# Designing a minibinder against alkylmercury lyase

A leucine in a loop of this alkylmercury lyase from Intrasporangiaceae meets a strand, a loop and a helix of the starting minibinder, an 89-residue protein. All structures here are computed, and every change in binding is a model's prediction rather than a measurement.

Target sequence: MNVELLVIPQCPGLDEAARLLRTALNDIGLAQTPFTVEVIDTDERARSRGFAGSPAFVVDGVDLFASAEAAGSMACRVYSTPDGLRNVPAVRDLRQALKEQAAKAAGSDRGHPRSHRPRGV

Starting binder: GPPRKPKVEVFDEKGKLLASLEFTDGNPVEVSPFKPSSDKEQILTLVLKDEKGKELSKPVTMPFTLENMDKLLDKINKLVDEFEKALNQ

A model of the two together, with the target as the first chain:
């Protein structure tokens, strides 16, 4: 499970986003899972990464909060939270998104034989 | 009563609408990524309106860069909070 925090230079939400990500990983039993921080400093790099805005939370190449409308430019993310508009998600939403993505990774590793057709039950 | 749907419109110095941020009963709706028109400091104008487009308060200006996005969001949240507080009295 490859966890990345993508930001633009001097993103004001970086420190809080990093704290939230560490907290959320610990809360779901992934205390040993590291994450990296990547700085997206050009629109070209934003496009090549499918970057939807800073900060972005990416697991195994999937942005946990992006829609199919990722702009691929240096931009700010706006998160809707119970406390209003924020530049980081609510920690409960981050935990849920991480759990869902971790379950997909575990299932693809060993939960289903890929050489057999799935049963329709 | 029916839900209240104020919005905050954000304009650049040339009067171009950069964003329209809608709230329902004080809660924000989902928003797309926000990209300002420049990476340089610019003066933004924030306008609180009702759902019919009537201005609900005097426009507010603030300096903005990508580095102070949290301050822009705080200002928007405060505008909506003050409006919601006034309605509940």

That leucine is target L85. Nearby, the binder's third strand runs along target C76 and V78, while its first helix lies against target residues 84 to 87. Each variant is made from, and compared with, the best design so far.

## M69L/D70P

Q: Is predicted binding preserved, improved, or reduced following M69L/D70P?

A: Improved, and both changes carry forward. In the binder's helix, L69 rests on target C76 as methionine did, and P70, like aspartate, only grazes target P12 and N87. Binder P36 also reaches C76. Proline may steady the helix's start, but neither change is tested alone.

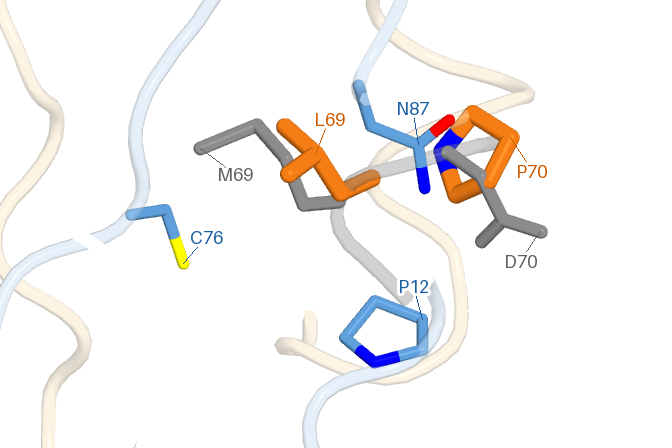
M69L/D70P beside target P12, C76 and N87, with old side chains gray, new ones orange and target residues blue. Each close-up shows one of several predicted models, with close polar atoms joined by dashes; the discussion ignores those that don't recur across predictions.

## F34M/L69I

Q: Does F34M/L69I improve predicted binding, or is it a liability?

A: It's a liability. Binder strand residue 34 keeps its backbone hydrogen bond to target C76 and adds contact with V78, while I69 still meets C76. These contacts don't explain the decline.

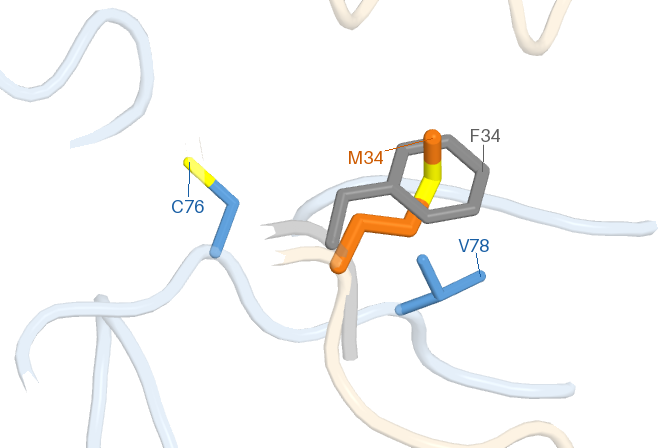
F34M with target C76 and V78.

## L69M/L73D

Q: Is L69M/L73D a predicted upgrade over the best design so far?

A: No, it's a large downgrade, with no reliable placement of the binder. Its helix residue L73 had nestled against target V78, L85, R86 and N87. Methionine 69 worked in the starting complex, so the likelier cause is aspartate's charge on a partly hydrophobic patch.

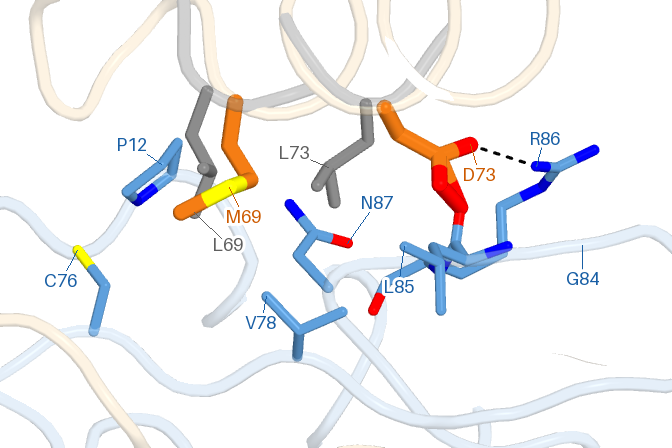
L69M/L73D near target C76, V78 and L85.

## F34R/L73H

Q: What happens to predicted binding following F34R/L73H?

A: It is sharply reduced, and the binding position becomes uncertain. Both changes replace hydrophobic binder side chains with polar ones, at the strand pairing with target C76 and the helix contact with V78 and L85. Either could be responsible.

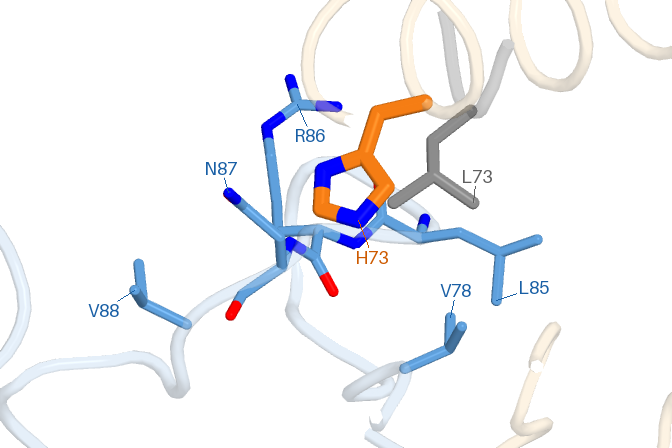
L73H, laid onto the earlier design's pose, with target V78, L85, R86 and N87.

## L69I/L73G

Q: Does L69I/L73G help or hurt in the model?

A: It hurts greatly, leaving no dependable complex. Isoleucine 69 has already proved compatible with docking, which points toward glycine: it removes the side chain covering target V78 and L85 and tends to loosen helices.

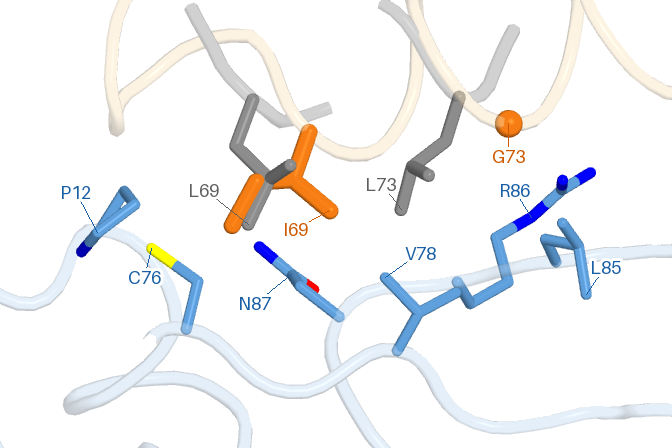
L69I/L73G near target C76, V78 and L85.

## L73M/D74F

Q: Is L73M/D74F an upgrade for computed binding?

A: No, it's a downgrade. Methionine keeps leucine's contacts with target V78 and L85 but loses R86 and N87. Binder position 74 makes no lasting contact before or after. Hydrophobic character at 73 seems to preserve docking, though leucine may fit better.

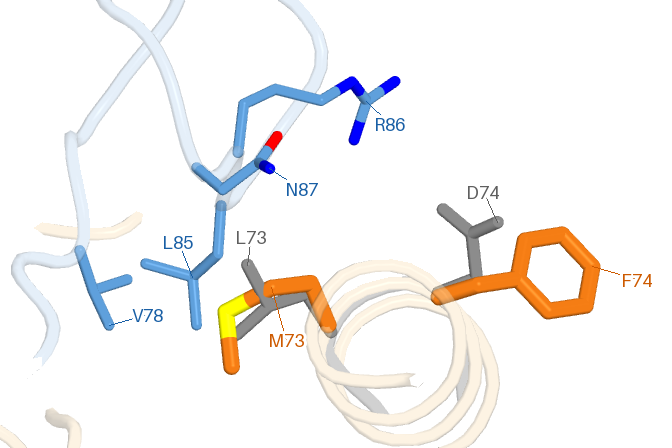
L73M/D74F with target V78, L85, R86 and N87.

## L21Y/L69R

Q: Is modelled binding preserved, improved, or reduced following L21Y/L69R?

A: Reduced. On the binder's second strand, Y21 adds target V78 to its L85 contact. R69 stays on target C76 and hydrogen-bonds to N87 and the R77 backbone. However, the binder shifts, its V31 leaving target V78 and its L66 leaving P12, which may outweigh the gains.

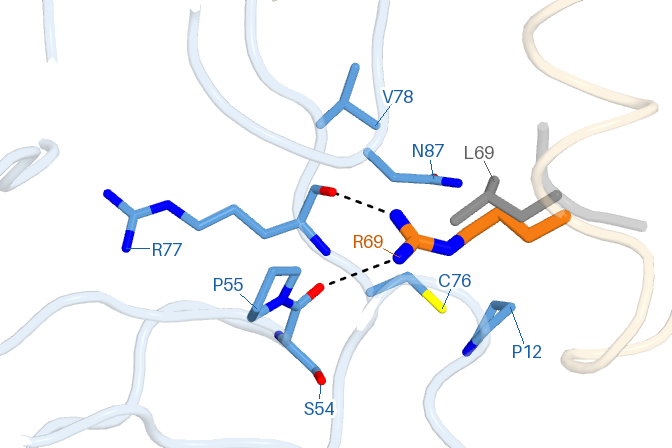
L69R with target P12, C76, R77 and N87.

## L69I/N77S

Q: Is L69I/N77S a predicted benefit or a liability?

A: It's a major liability. Binder helix residue N77 lay against target G84 and L85 and hydrogen-bonded to the L85 backbone; the shorter serine only brushes L85. I69 keeps target C76, though binder L66 loses P12. F34M/L69I cost less, so serine probably accounts for much of this drop.

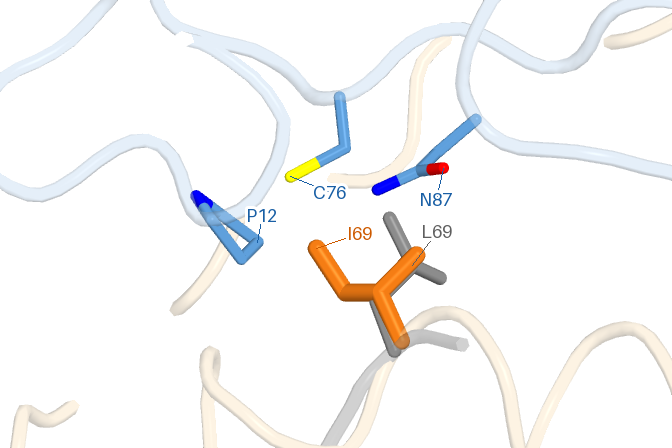
L69I with target P12, C76 and N87.

## F34H/L73R

Q: Does F34H/L73R rate as a predicted upgrade?

A: No, it's a steep downgrade, and the model cannot settle the binder. Arginine brings positive charge to leucine's place beside target L85 and R86, plausibly a poor match. Histidine at the strand pairing with target C76 may contribute too.

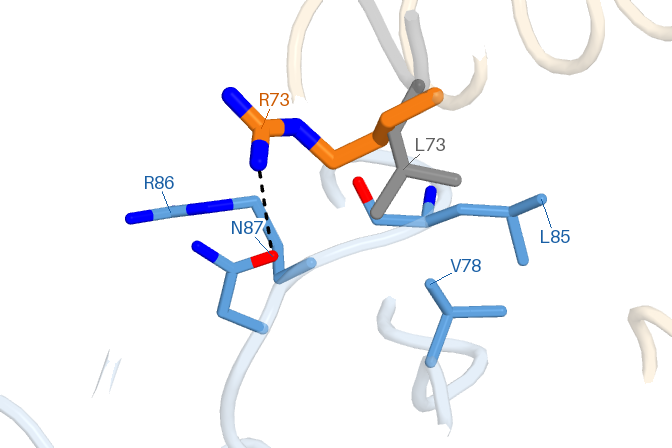
L73R with target V78, L85, R86 and N87.

## L21Y/L73K

Q: How does predicted binding respond to L21Y/L73K?

A: It is greatly reduced, with no trustworthy arrangement. Both binder leucines had touched target L85. Tyrosine 21 allowed docking earlier, so suspicion falls on lysine, whose long chain ends in a charge that is costly to bury.

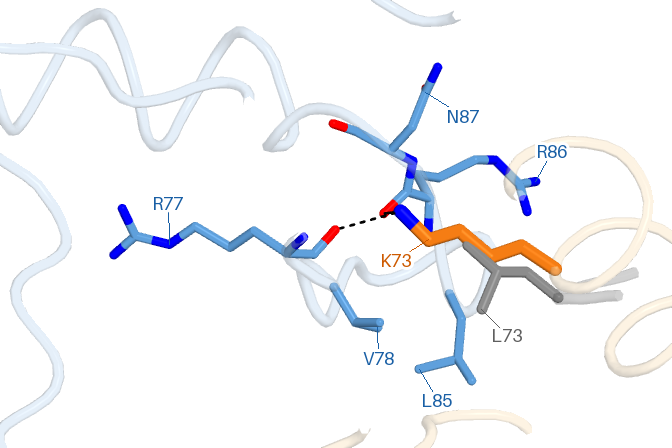
L73K with target V78, L85, R86 and N87.

## L73E/N77H

Q: Does L73E/N77H improve computed binding, or is it a liability?

A: It's a severe liability, and docking is unresolved. The changes replace both the leucine against target V78 and L85 and the asparagine bonded to the L85 backbone. Any attraction between glutamate and target R86 appears insufficient to compensate.

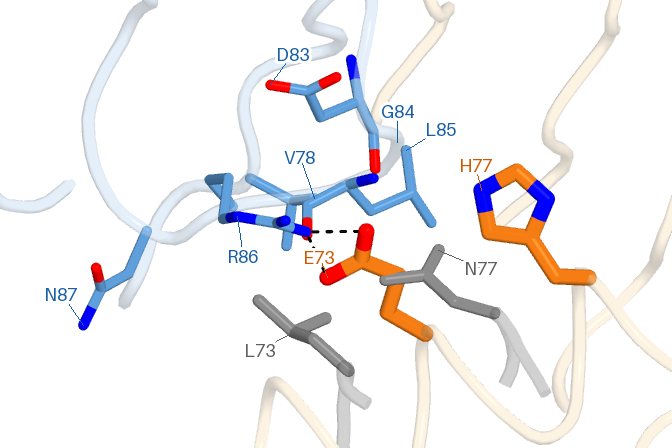
L73E/N77H with target V78, G84, L85 and R86.

## E30G/L66T

Q: Is E30G/L66T a predicted upgrade over the best design so far?

A: Yes, a large one, and both loop changes carry forward. Binder E30 had no stable contact, whereas G30 forms backbone hydrogen bonds with target S80, as does binder V29. T66 only skims target I8 and P12, where leucine had packed. The binder shifts, moving its V31 from target V78 to R77 and Y79. Glycine's flexibility may permit the new pairing, but the smaller threonine could also matter.

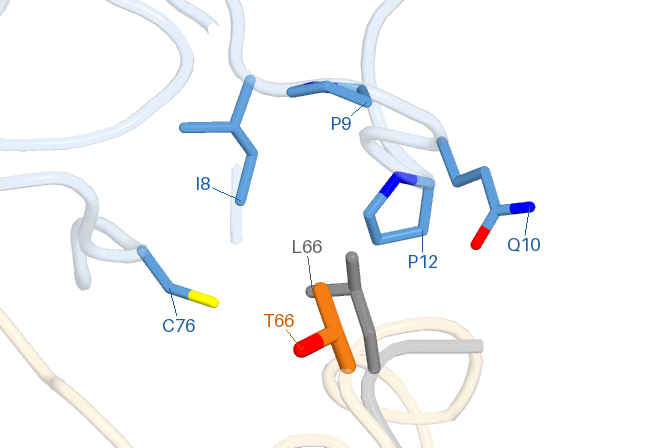
L66T with target I8, P12 and C76.

## L21A/P33I

Q: Is predicted binding preserved, improved, or reduced following L21A/P33I?

A: Reduced. On the binder's third strand, I33 packs against target E69 and A75, where proline made only light contacts. But alanine 21 scarcely reaches target L85, and binder V31 loses Y79. The lost hydrophobic cover may outweigh isoleucine's contribution.

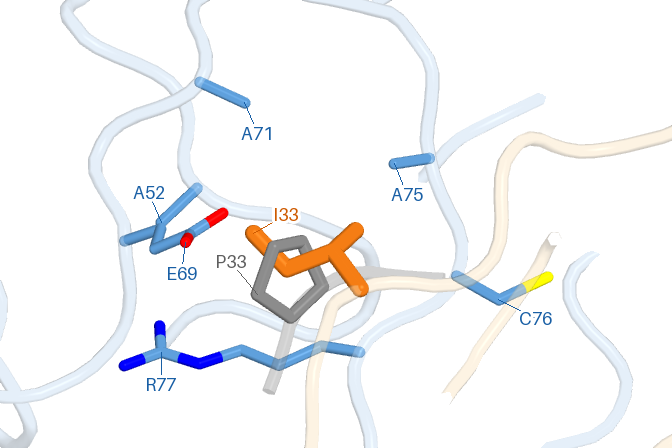
P33I with target E69, A75 and R77.

## L69Y/L73N

Q: Does L69Y/L73N help or hurt modelled binding?

A: It hurts badly, yielding no credible complex. Tyrosine adds bulk by target C76 and N87, while asparagine puts a polar amide against V78 and L85. The result matches the other polar replacements at binder position 73, though tyrosine's share is unknown.

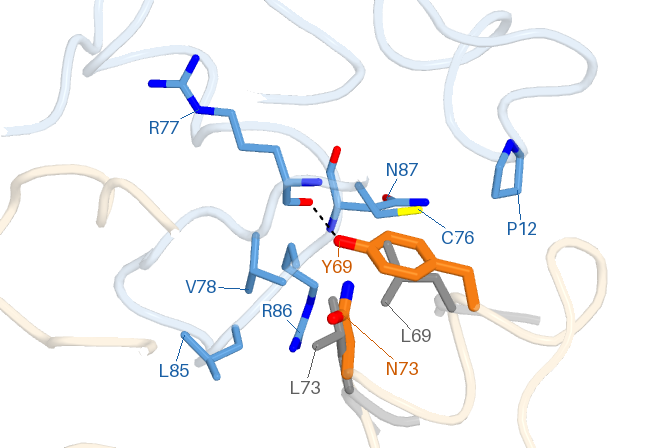
L69Y/L73N near target C76, V78, L85 and N87.

## S32N/E67K

Q: Is S32N/E67K an upgrade in the prediction?

A: No, it's a downgrade. Binder strand residue 32 still touches target V78 but loses its backbone bond there, and bonds from binder V29 and G30 to S80 also go. In the binder's loop, K67 barely reaches target Q10, which glutamate had rested on. Weaker strand pairing is a plausible cause.

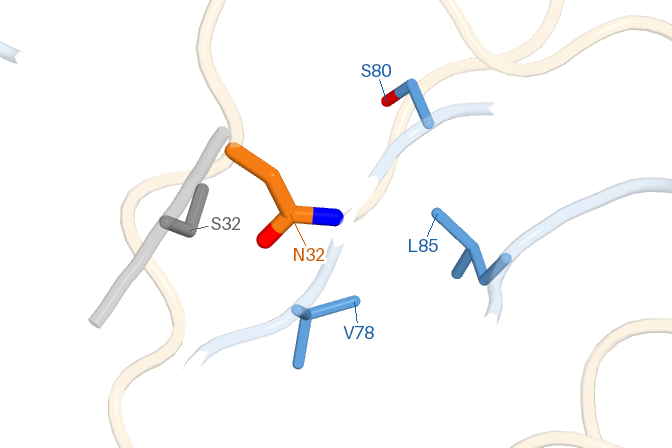
S32N with target V78, S80 and L85.

## V31Q/P33L

Q: Where does V31Q/P33L leave predicted binding?

A: It is roughly preserved, so the best design so far stays. Binder Q31 trades valine's packing on target R77 and Y79 for a hydrogen bond to the F65 backbone. L33 firms up proline's faint contacts with target A52, E69 and R77, but some backbone bonds to S80 disappear. Gains and losses may cancel.

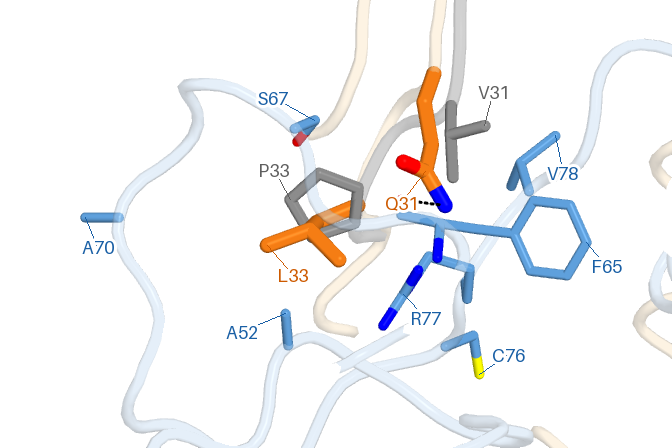
V31Q/P33L with target A52, F65 and R77.

## E67L/N77I

Q: Does E67L/N77I improve predicted binding, or is it a liability?

A: It's a heavy liability. Binder I77 touches target L85 but cannot make asparagine's side-chain hydrogen bond, and L67 loosens the contact with Q10. Binder L21 and F23 also leave L85, and K35 loses its salt bridge to target D43. Together with N77S, this suggests the amide helps position the binder.

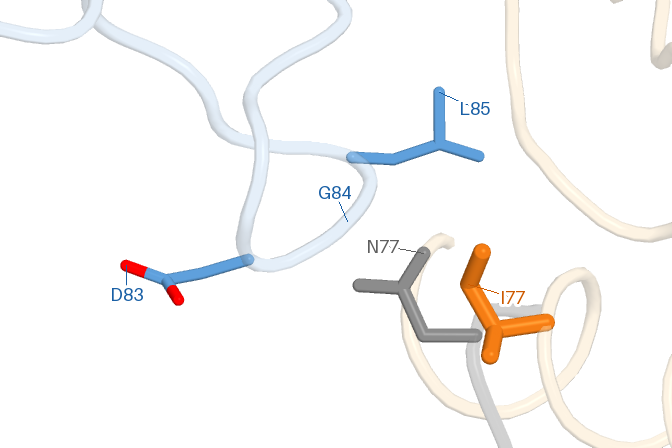
N77I with target D83, G84 and L85.

## L21A/T66L

Q: Is L21A/T66L a computed upgrade over the best design so far?

A: No, it's a downgrade. Alanine again largely uncovers target L85. Leucine 66 presses on target Q10 and P12, while binder V31 returns to V78 and the V29 and G30 bonds to S80 vanish. Those bonds survived L21A/P33I, hinting that position 66 influences how the binder sits.

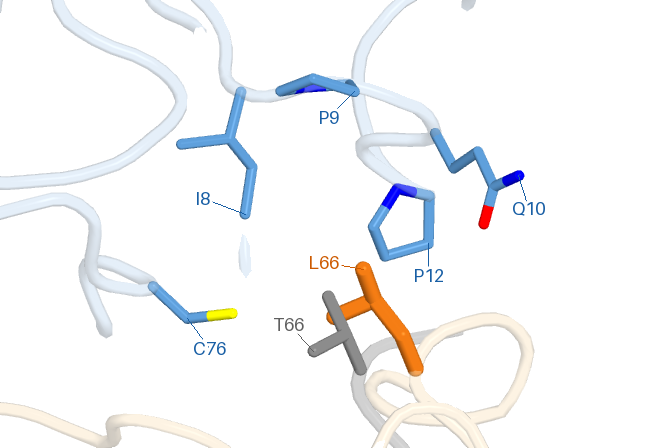
T66L with target I8, Q10 and P12.

## What this target wants

The best design overall carries E30G/L66T/M69L/D70P. It has a confidently modelled interface and is predicted to bind far better than the start.

Final binder: GPPRKPKVEVFDEKGKLLASLEFTDGNPVGVSPFKPSSDKEQILTLVLKDEKGKELSKPVTMPFTTENLPKLLDKINKLVDEFEKALNQ

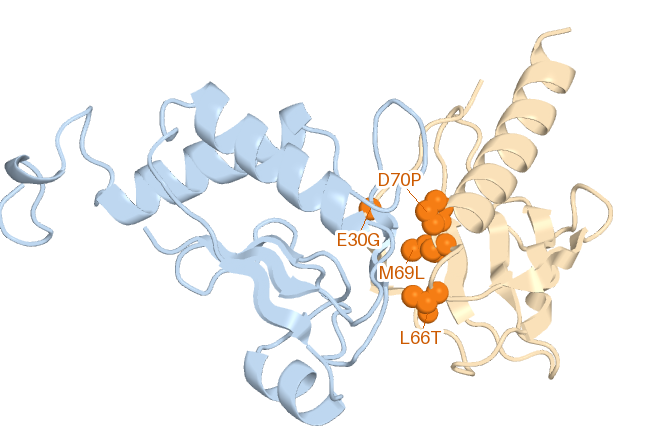
The whole final complex, with the target pale blue, the binder pale orange and side chains that differ from the start as orange spheres.

The predictions favor hydrophobic cover around target L85 from binder L21, F23, P28, L73 and I76. Leucine suits position 73 best among the residues tried, and asparagine at 77 supplies a hydrogen bond to the L85 backbone.

They also favor backbone pairing from binder G30, S32 and F34 to target S80, V78 and C76. Around it, binder L69 packs against target C76, P70 against P12 and E67 against Q10, while K35 forms a salt bridge with D43. Glycine at 30 with threonine at 66 is a favored pair, and positions 31 and 33 tolerate some change.

Because all changes came in pairs, individual effects remain inferences. Still, the predictions argue against charged or polar residues or glycine at binder position 73, losing the amide at 77, and shrinking L21 to alanine.